Researcher: How does a nanobody hold on to a patch of this hydrolase that mixes acidic side chains, exposed loop backbone and a few hydrophobic residues? Polar groups that give up water need new partners in return.

The hydrolase target is: MLRVEDSVVVLIDVQGKLAELMHEKEQLYQQLKILLRGARVLEVPILWLEQYPQGLGPTVPEISALLEGLEPIDKTSFSACGAEQFQQALRDVDRSTVVVAGIEGHVCVYQTVQDLLVAGFSVEVVGDAVSSRTAANRRAGLERMERLGAGMVTVEMVLFEWLREAGTAAFKEISKLVR

The starting nanobody, numbered sequentially rather than by an antibody scheme, is: QVQLVESGGGLVQAGGSLRLSCAVSGRTSSIKAMGWFRQAPGKEREFVATITWKRGNPLYADSVKGRFTISRDTAKNMVFLQMNSLKIEDTALYYCAVAERPLVIGGPRPSDYDYWGQGTQVTVSS

Predicted starting complex, target first:
Amino acid sequence: MLRVEDSVVVLIDVQGKLAELMHEKEQLYQQLKILLRGARVLEVPILWLEQYPQGLGPTVPEISALLEGLEPIDKTSFSACGAEQFQQALRDVDRSTVVVAGIEGHVCVYQTVQDLLVAGFSVEVVGDAVSSRTAANRRAGLERMERLGAGMVTVEMVLFEWLREAGTAAFKEISKLVR
Amino acid sequence: QVQLVESGGGLVQAGGSLRLSCAVSGRTSSIKAMGWFRQAPGKEREFVATITWKRGNPLYADSVKGRFTISRDTAKNMVFLQMNSLKIEDTALYYCAVAERPLVIGGPRPSDYDYWGQGTQVTVSS
């Protein structure tokens, strides 16, 4: 069961024109927003990655608007683990469970998840907050990550595991996000 | 070794404005974010605003959102807080702070900041 105090969200490369080309883009953006807002309500740390932003552009505005006070970690490696700044951020937050979302499911997401599993993290891939330019590549990436030992979850599964119970102020805020 | 010096505090009437400045000296190559906190007598230090150094991405406490603006000048290693529409409850000692690690939590806490100034007093009168 996911716990707030053991979790870190890793948001991968939701940038520019590439993000606009994702399979089921509208649903992807909606689920990313719900995840990020929920993480903020519950004070789960967020590590924010951008791939080569000089070339691919910044994170799309409707996602970056939810990341106030945060700075992206730039990378040129496909795996986020190839960036020393990301490795240091992982050590600094000192969390054992990584909740992964972003694009593309078969490239940067997949390679990051593989490296995190090798490094000994528990990894939960948020399947409805991960996409690729094609449905086939999204499916192949998710299936591969599952076979490697990553958990497959949805945004609501993550949020309700973190909440544990109804009737709190946090529950009321999260319930509004998912209606 | 980082040193912070706040300035711009003072006495102002409710509805008025003040602009706080904070200059950073010493080893400044590690700055990842700068922020403002405040402390009223008998209360805990509370978050006011923060800004990331590279992108200039700000975050504000709900109590000051729409009234206060944080900005930075990376060339001069300065951060500023423009405070408009001041209220009596804004009276406090205002502290500038530096984080040498990226902020990763959406609600900054004092423990996220590594160096602090001595503070500048802001007093809002009716």

Modeller: All structures here are computed, and every effect comes from comparing predicted interfaces, with nothing measured. The binder's CDR2 lies along the target loop from L67 to P72, with binder K54 and R55 forming salt bridges to target D74 and E50. In CDR3, binder V104 and I105 rest against target P45, and binder R101 pairs with target D92. Each step edits the incumbent, the best design so far.

Researcher: What does T52R do in CDR2?

Modeller: T52R is predicted to impair binding severely. Binder T52 nestles against target G69, L70 and E71 and hydrogen-bonds to E71. With arginine, the nanobody cannot be placed reliably. A positive charge might seem to suit the glutamate, but there is probably no room for so long a side chain.

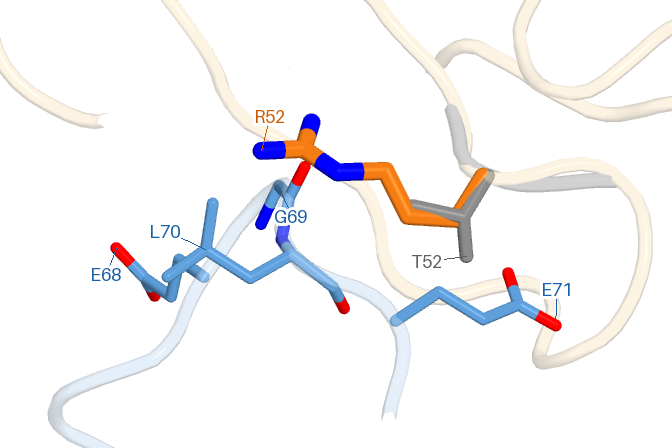
T52R laid onto the earlier pose beside target E68 to E71, with the old side chain gray, the new one orange and target residues blue. Throughout, dashed lines are the polar contacts of just the one model drawn; the text goes by what most predictions agree on, which may be fewer bonds.

Researcher: And N57H, in the same loop?

Modeller: That variant is expected to be a much weaker binder. Binder N57 hydrogen-bonds to the backbone of target L67 and L70 and leans on E68. Histidine leaves the binding mode uncertain, perhaps because its ring cannot reproduce the amide's geometry.

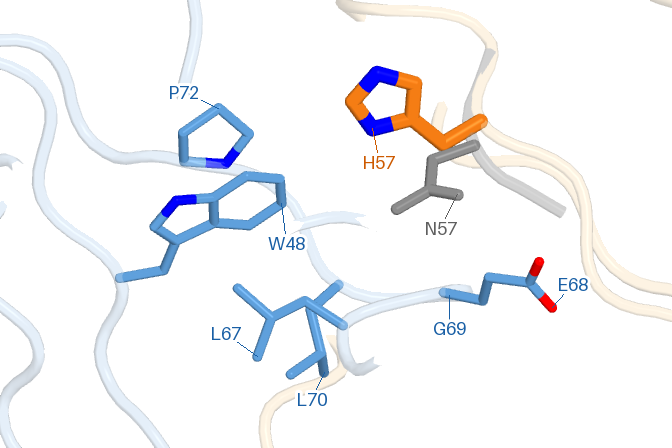
N57H with target W48, L67 to L70 and P72.

Researcher: What about a smaller polar residue, N57S?

Modeller: N57S is also expected to hurt badly, and no dependable complex emerges. Serine can hydrogen-bond, but it is probably too short to bridge the backbone groups that asparagine reaches.

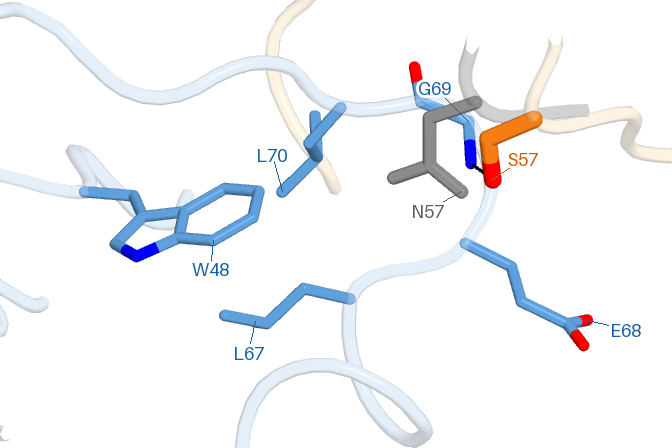
N57S beside target W48 and L67 to L70.

Researcher: How does T52H+K54Y fare?

Modeller: The pair is predicted to impair binding greatly. Besides replacing the threonine, it removes the charge that binder K54 offers target D74, and the nanobody's position becomes unclear. Either edit could be responsible.

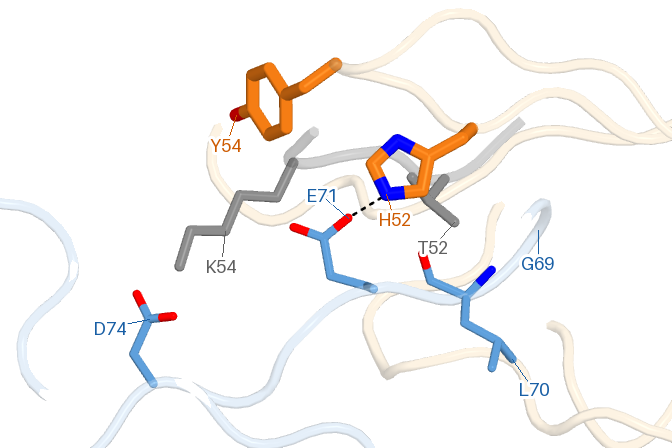
T52H+K54Y with target G69, L70, E71 and D74.

Researcher: What happens with P102Y+P110A in CDR3?

Modeller: This design is expected to be a stronger binder and becomes the incumbent. Binder P102 only grazes target Q85, whereas Y102 lies against target E71, I73 and Q85 and hydrogen-bonds to Q85. Binder position 110 has no lasting contact before or after. The tyrosine's broad ring and polar tip offer a plausible explanation, but this step does not separate the edits.

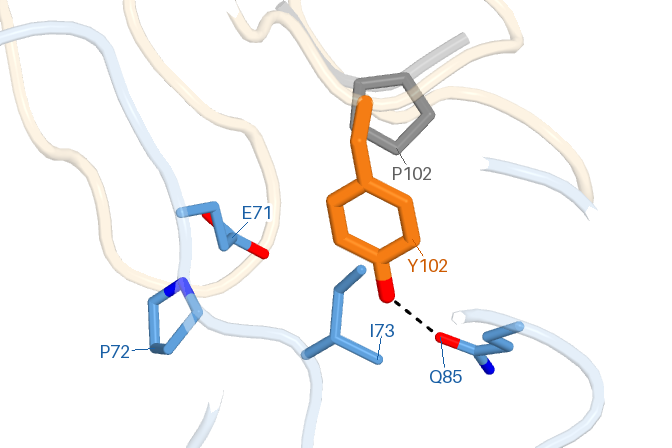
P102Y with target E71, P72, I73 and Q85.

Researcher: What does L59T do to that incumbent?

Modeller: L59T is expected to hurt considerably. Binder L59 rests against target E68, and with threonine the complex is no longer well defined. The shorter, beta-branched side chain may fail to cover the glutamate's carbon chain.

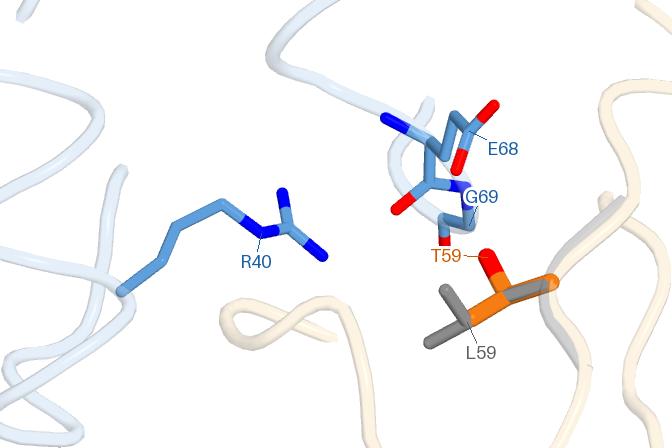
L59T laid onto the earlier pose, near target R40, E68 and G69.

Researcher: And Y102N?

Modeller: Predicted binding is about unchanged, so the incumbent keeps Y102. Asparagine only brushes target E71, I73 and Q85, without the hydrogen bond. The tyrosine's contacts therefore seem dispensable, and the earlier gain may owe more to removing one or both prolines.

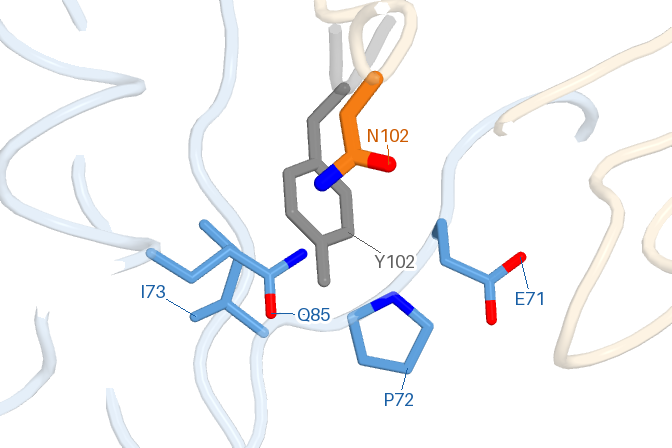
Y102N beside target E71, P72, I73 and Q85.

Researcher: What comes of N57L+V104D?

Modeller: A far weaker binder is expected, with no trustworthy placement. Leucine lacks the hydrogen-bonding amide of binder N57. Binder V104 sits against target P45 and L47 and pairs backbone to backbone with I46, so aspartate would bring charge to a hydrophobic spot. Both edits could be costly, but their shares are unknown.

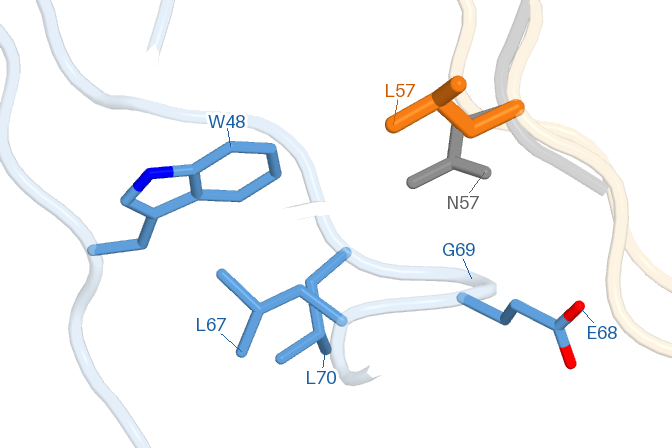
N57L laid onto the earlier pose, with target W48 and L67 to L70.

Researcher: What if T52G removes that side chain altogether?

Modeller: T52G is predicted to impair binding sharply. Glycine keeps only a faint touch on target E71, and binder N57 loses its hydrogen bond to target L67. Threonine appears both to fill a small space and to support neighbouring contacts.

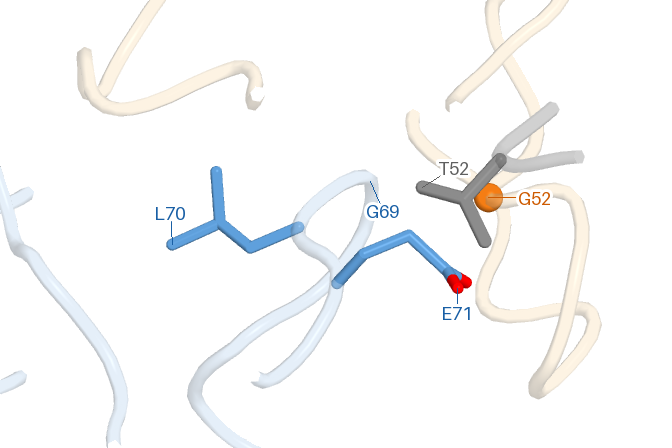
T52G with target G69, L70 and E71.

Researcher: How about adding a methyl group in CDR2 with G56A?

Modeller: G56A is predicted to improve binding and joins the incumbent. Binder G56 skims target E71, while alanine has no persistent target contact, so contacts do not explain the gain. Alanine may make the loop less flexible.

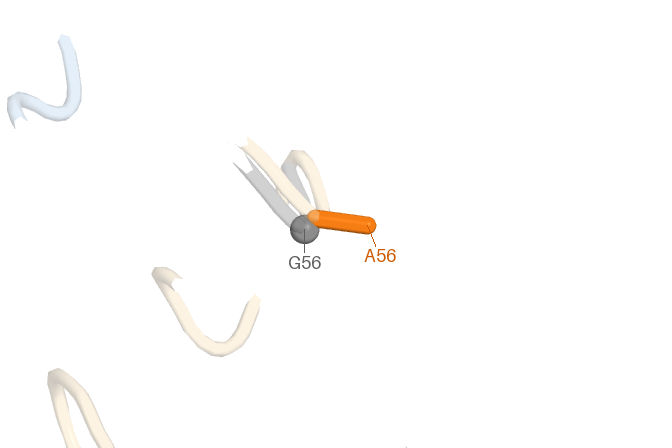
G56A, with no target residue close enough to be drawn.

Researcher: And T52M?

Modeller: Methionine is expected to hurt greatly, leaving the nanobody without a clear position. It is longer than threonine and lacks a hydroxyl to offer target E71, which fits a need for something compact and polar.

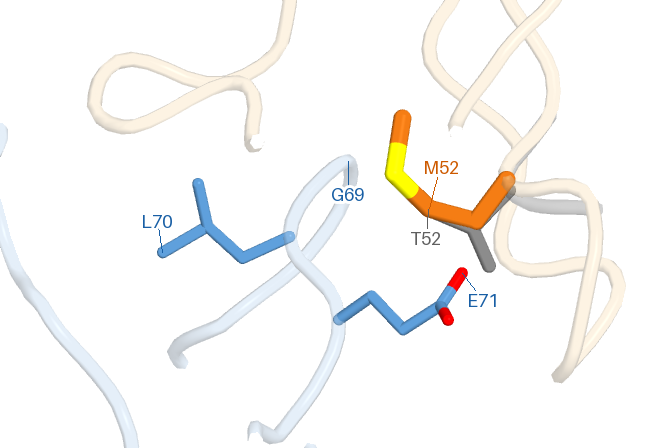
T52M beside target G69, L70 and E71.

Researcher: What does L59Y give?

Modeller: It is expected to make little difference, and binder L59 stays. Tyrosine lies against target E68 as leucine does. Given the threonine result, sufficient reach may matter more here than exact shape.

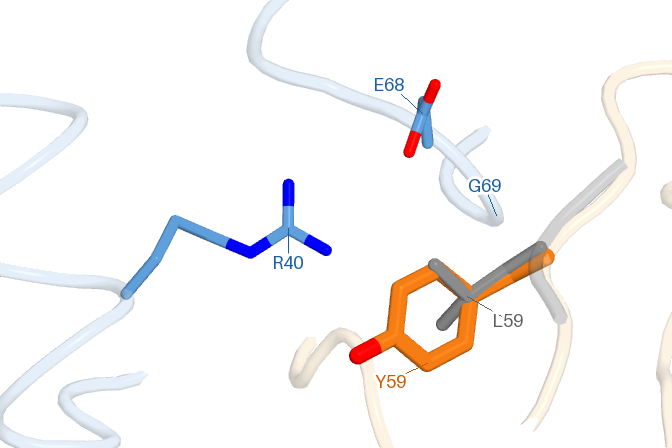
L59Y with target R40, E68 and G69.

Researcher: What about R55Y+L103F, across both loops?

Modeller: Together they are predicted to impair binding heavily. In the incumbent, binder R55 forms salt bridges with target E50 and D74, while binder L103 just brushes target G69 and L70. The variant has no reliable arrangement. Losing the charge is a plausible cause, though the phenylalanine may contribute.

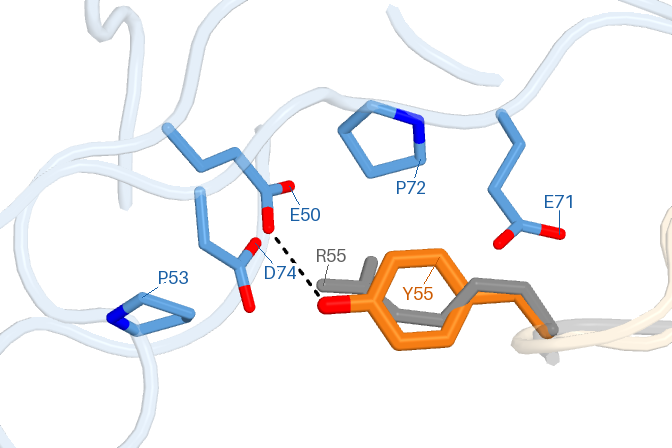
R55Y with target E50, P53, E71, P72 and D74.

Researcher: How does N57W compare?

Modeller: It is expected to give a much weaker binder, again with uncertain placement. Tryptophan probably cannot fit against the target loop while replacing the amide's bonds to L67 and L70. Neither larger nor smaller side chains have stood in for this asparagine.

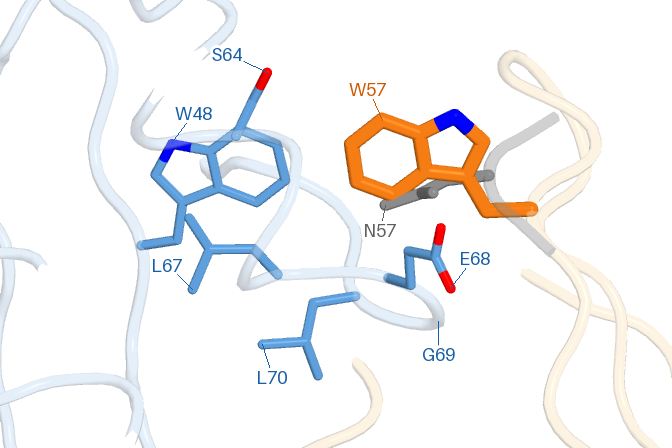
N57W with target W48, S64 and L67 to L70.

Researcher: And I105Y in CDR3?

Modeller: I105Y is expected to help greatly and is carried forward. Binder I105 contacts only target P45. Tyrosine spreads across target E43, V44 and P45, hydrogen-bonds to R95 and gains a backbone hydrogen bond with R40. A ring with a polar tip seems well suited to this nonpolar surface edged with charges.

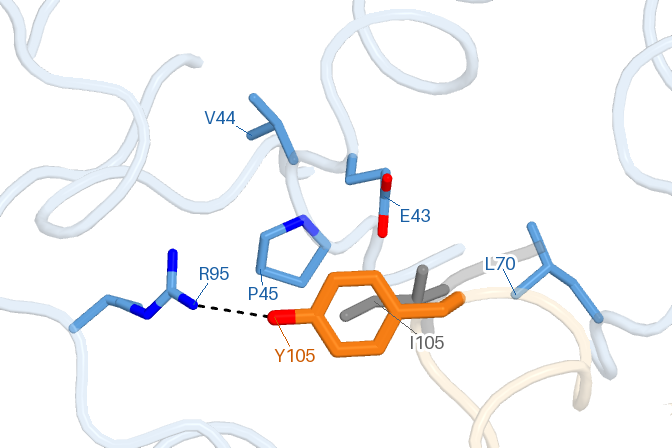
I105Y with target E43, V44, P45, L70 and R95.

Researcher: What does L103F+R109P do?

Modeller: This step is predicted to impair binding severely, so the incumbent stands. Binder F103 only grazes target I46, G69 and L70, and proline removes the salt bridge from binder R109 to target E43. Binder V104 gains contact with target V93, apparently without compensating. The lost charge or proline's rigidity could be responsible, as could L103F, which is never tested alone.

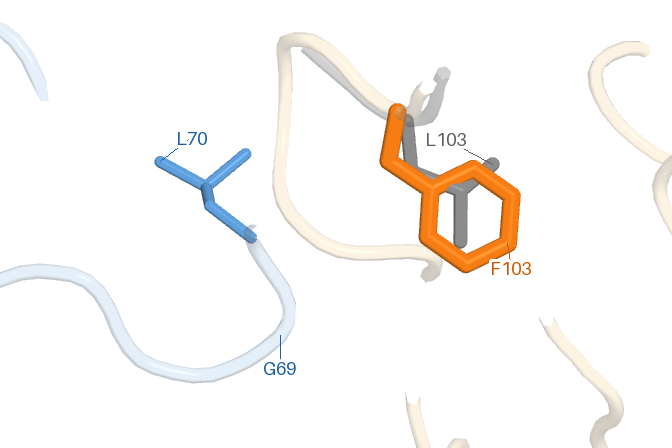
L103F beside target G69 and L70.

Researcher: Which design comes out best overall?

Modeller: The one carrying G56A+P102Y+I105Y+P110A. It is expected to be a much stronger binder than the start, and its interface is predicted with confidence.

Its sequence is: QVQLVESGGGLVQAGGSLRLSCAVSGRTSSIKAMGWFRQAPGKEREFVATITWKRANPLYADSVKGRFTISRDTAKNMVFLQMNSLKIEDTALYYCAVAERYLVYGGPRASDYDYWGQGTQVTVSS

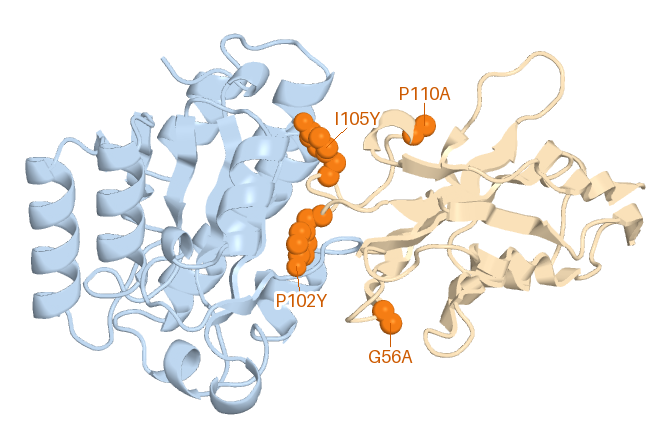
The whole final complex, with the target pale blue, the binder pale orange and side chains that differ from the start as orange spheres.

Researcher: So what does this target want from a binder?

Modeller: The predictions favor a closely fitted CDR2: a compact threonine at binder position 52 against target E71, an asparagine at binder 57 to meet the target backbone, and leucine or tyrosine at binder 59 to cover target E68. They also favor alanine over glycine at binder 56.

In CDR3, the clearest predicted gain comes from tyrosine at binder 105, spanning target P45 and reaching R95. Replacing the binder's prolines at 102 and 110 together is favored, with tyrosine or asparagine serving about equally at 102. Hydrophobic V104 and positive K54, R55 and R109 on the binder look worth keeping, although that evidence comes from contacts and paired edits. Above all, the predictions argue against enlarging or removing the side chain at binder 52, replacing the amide at 57, or shortening 59 to threonine.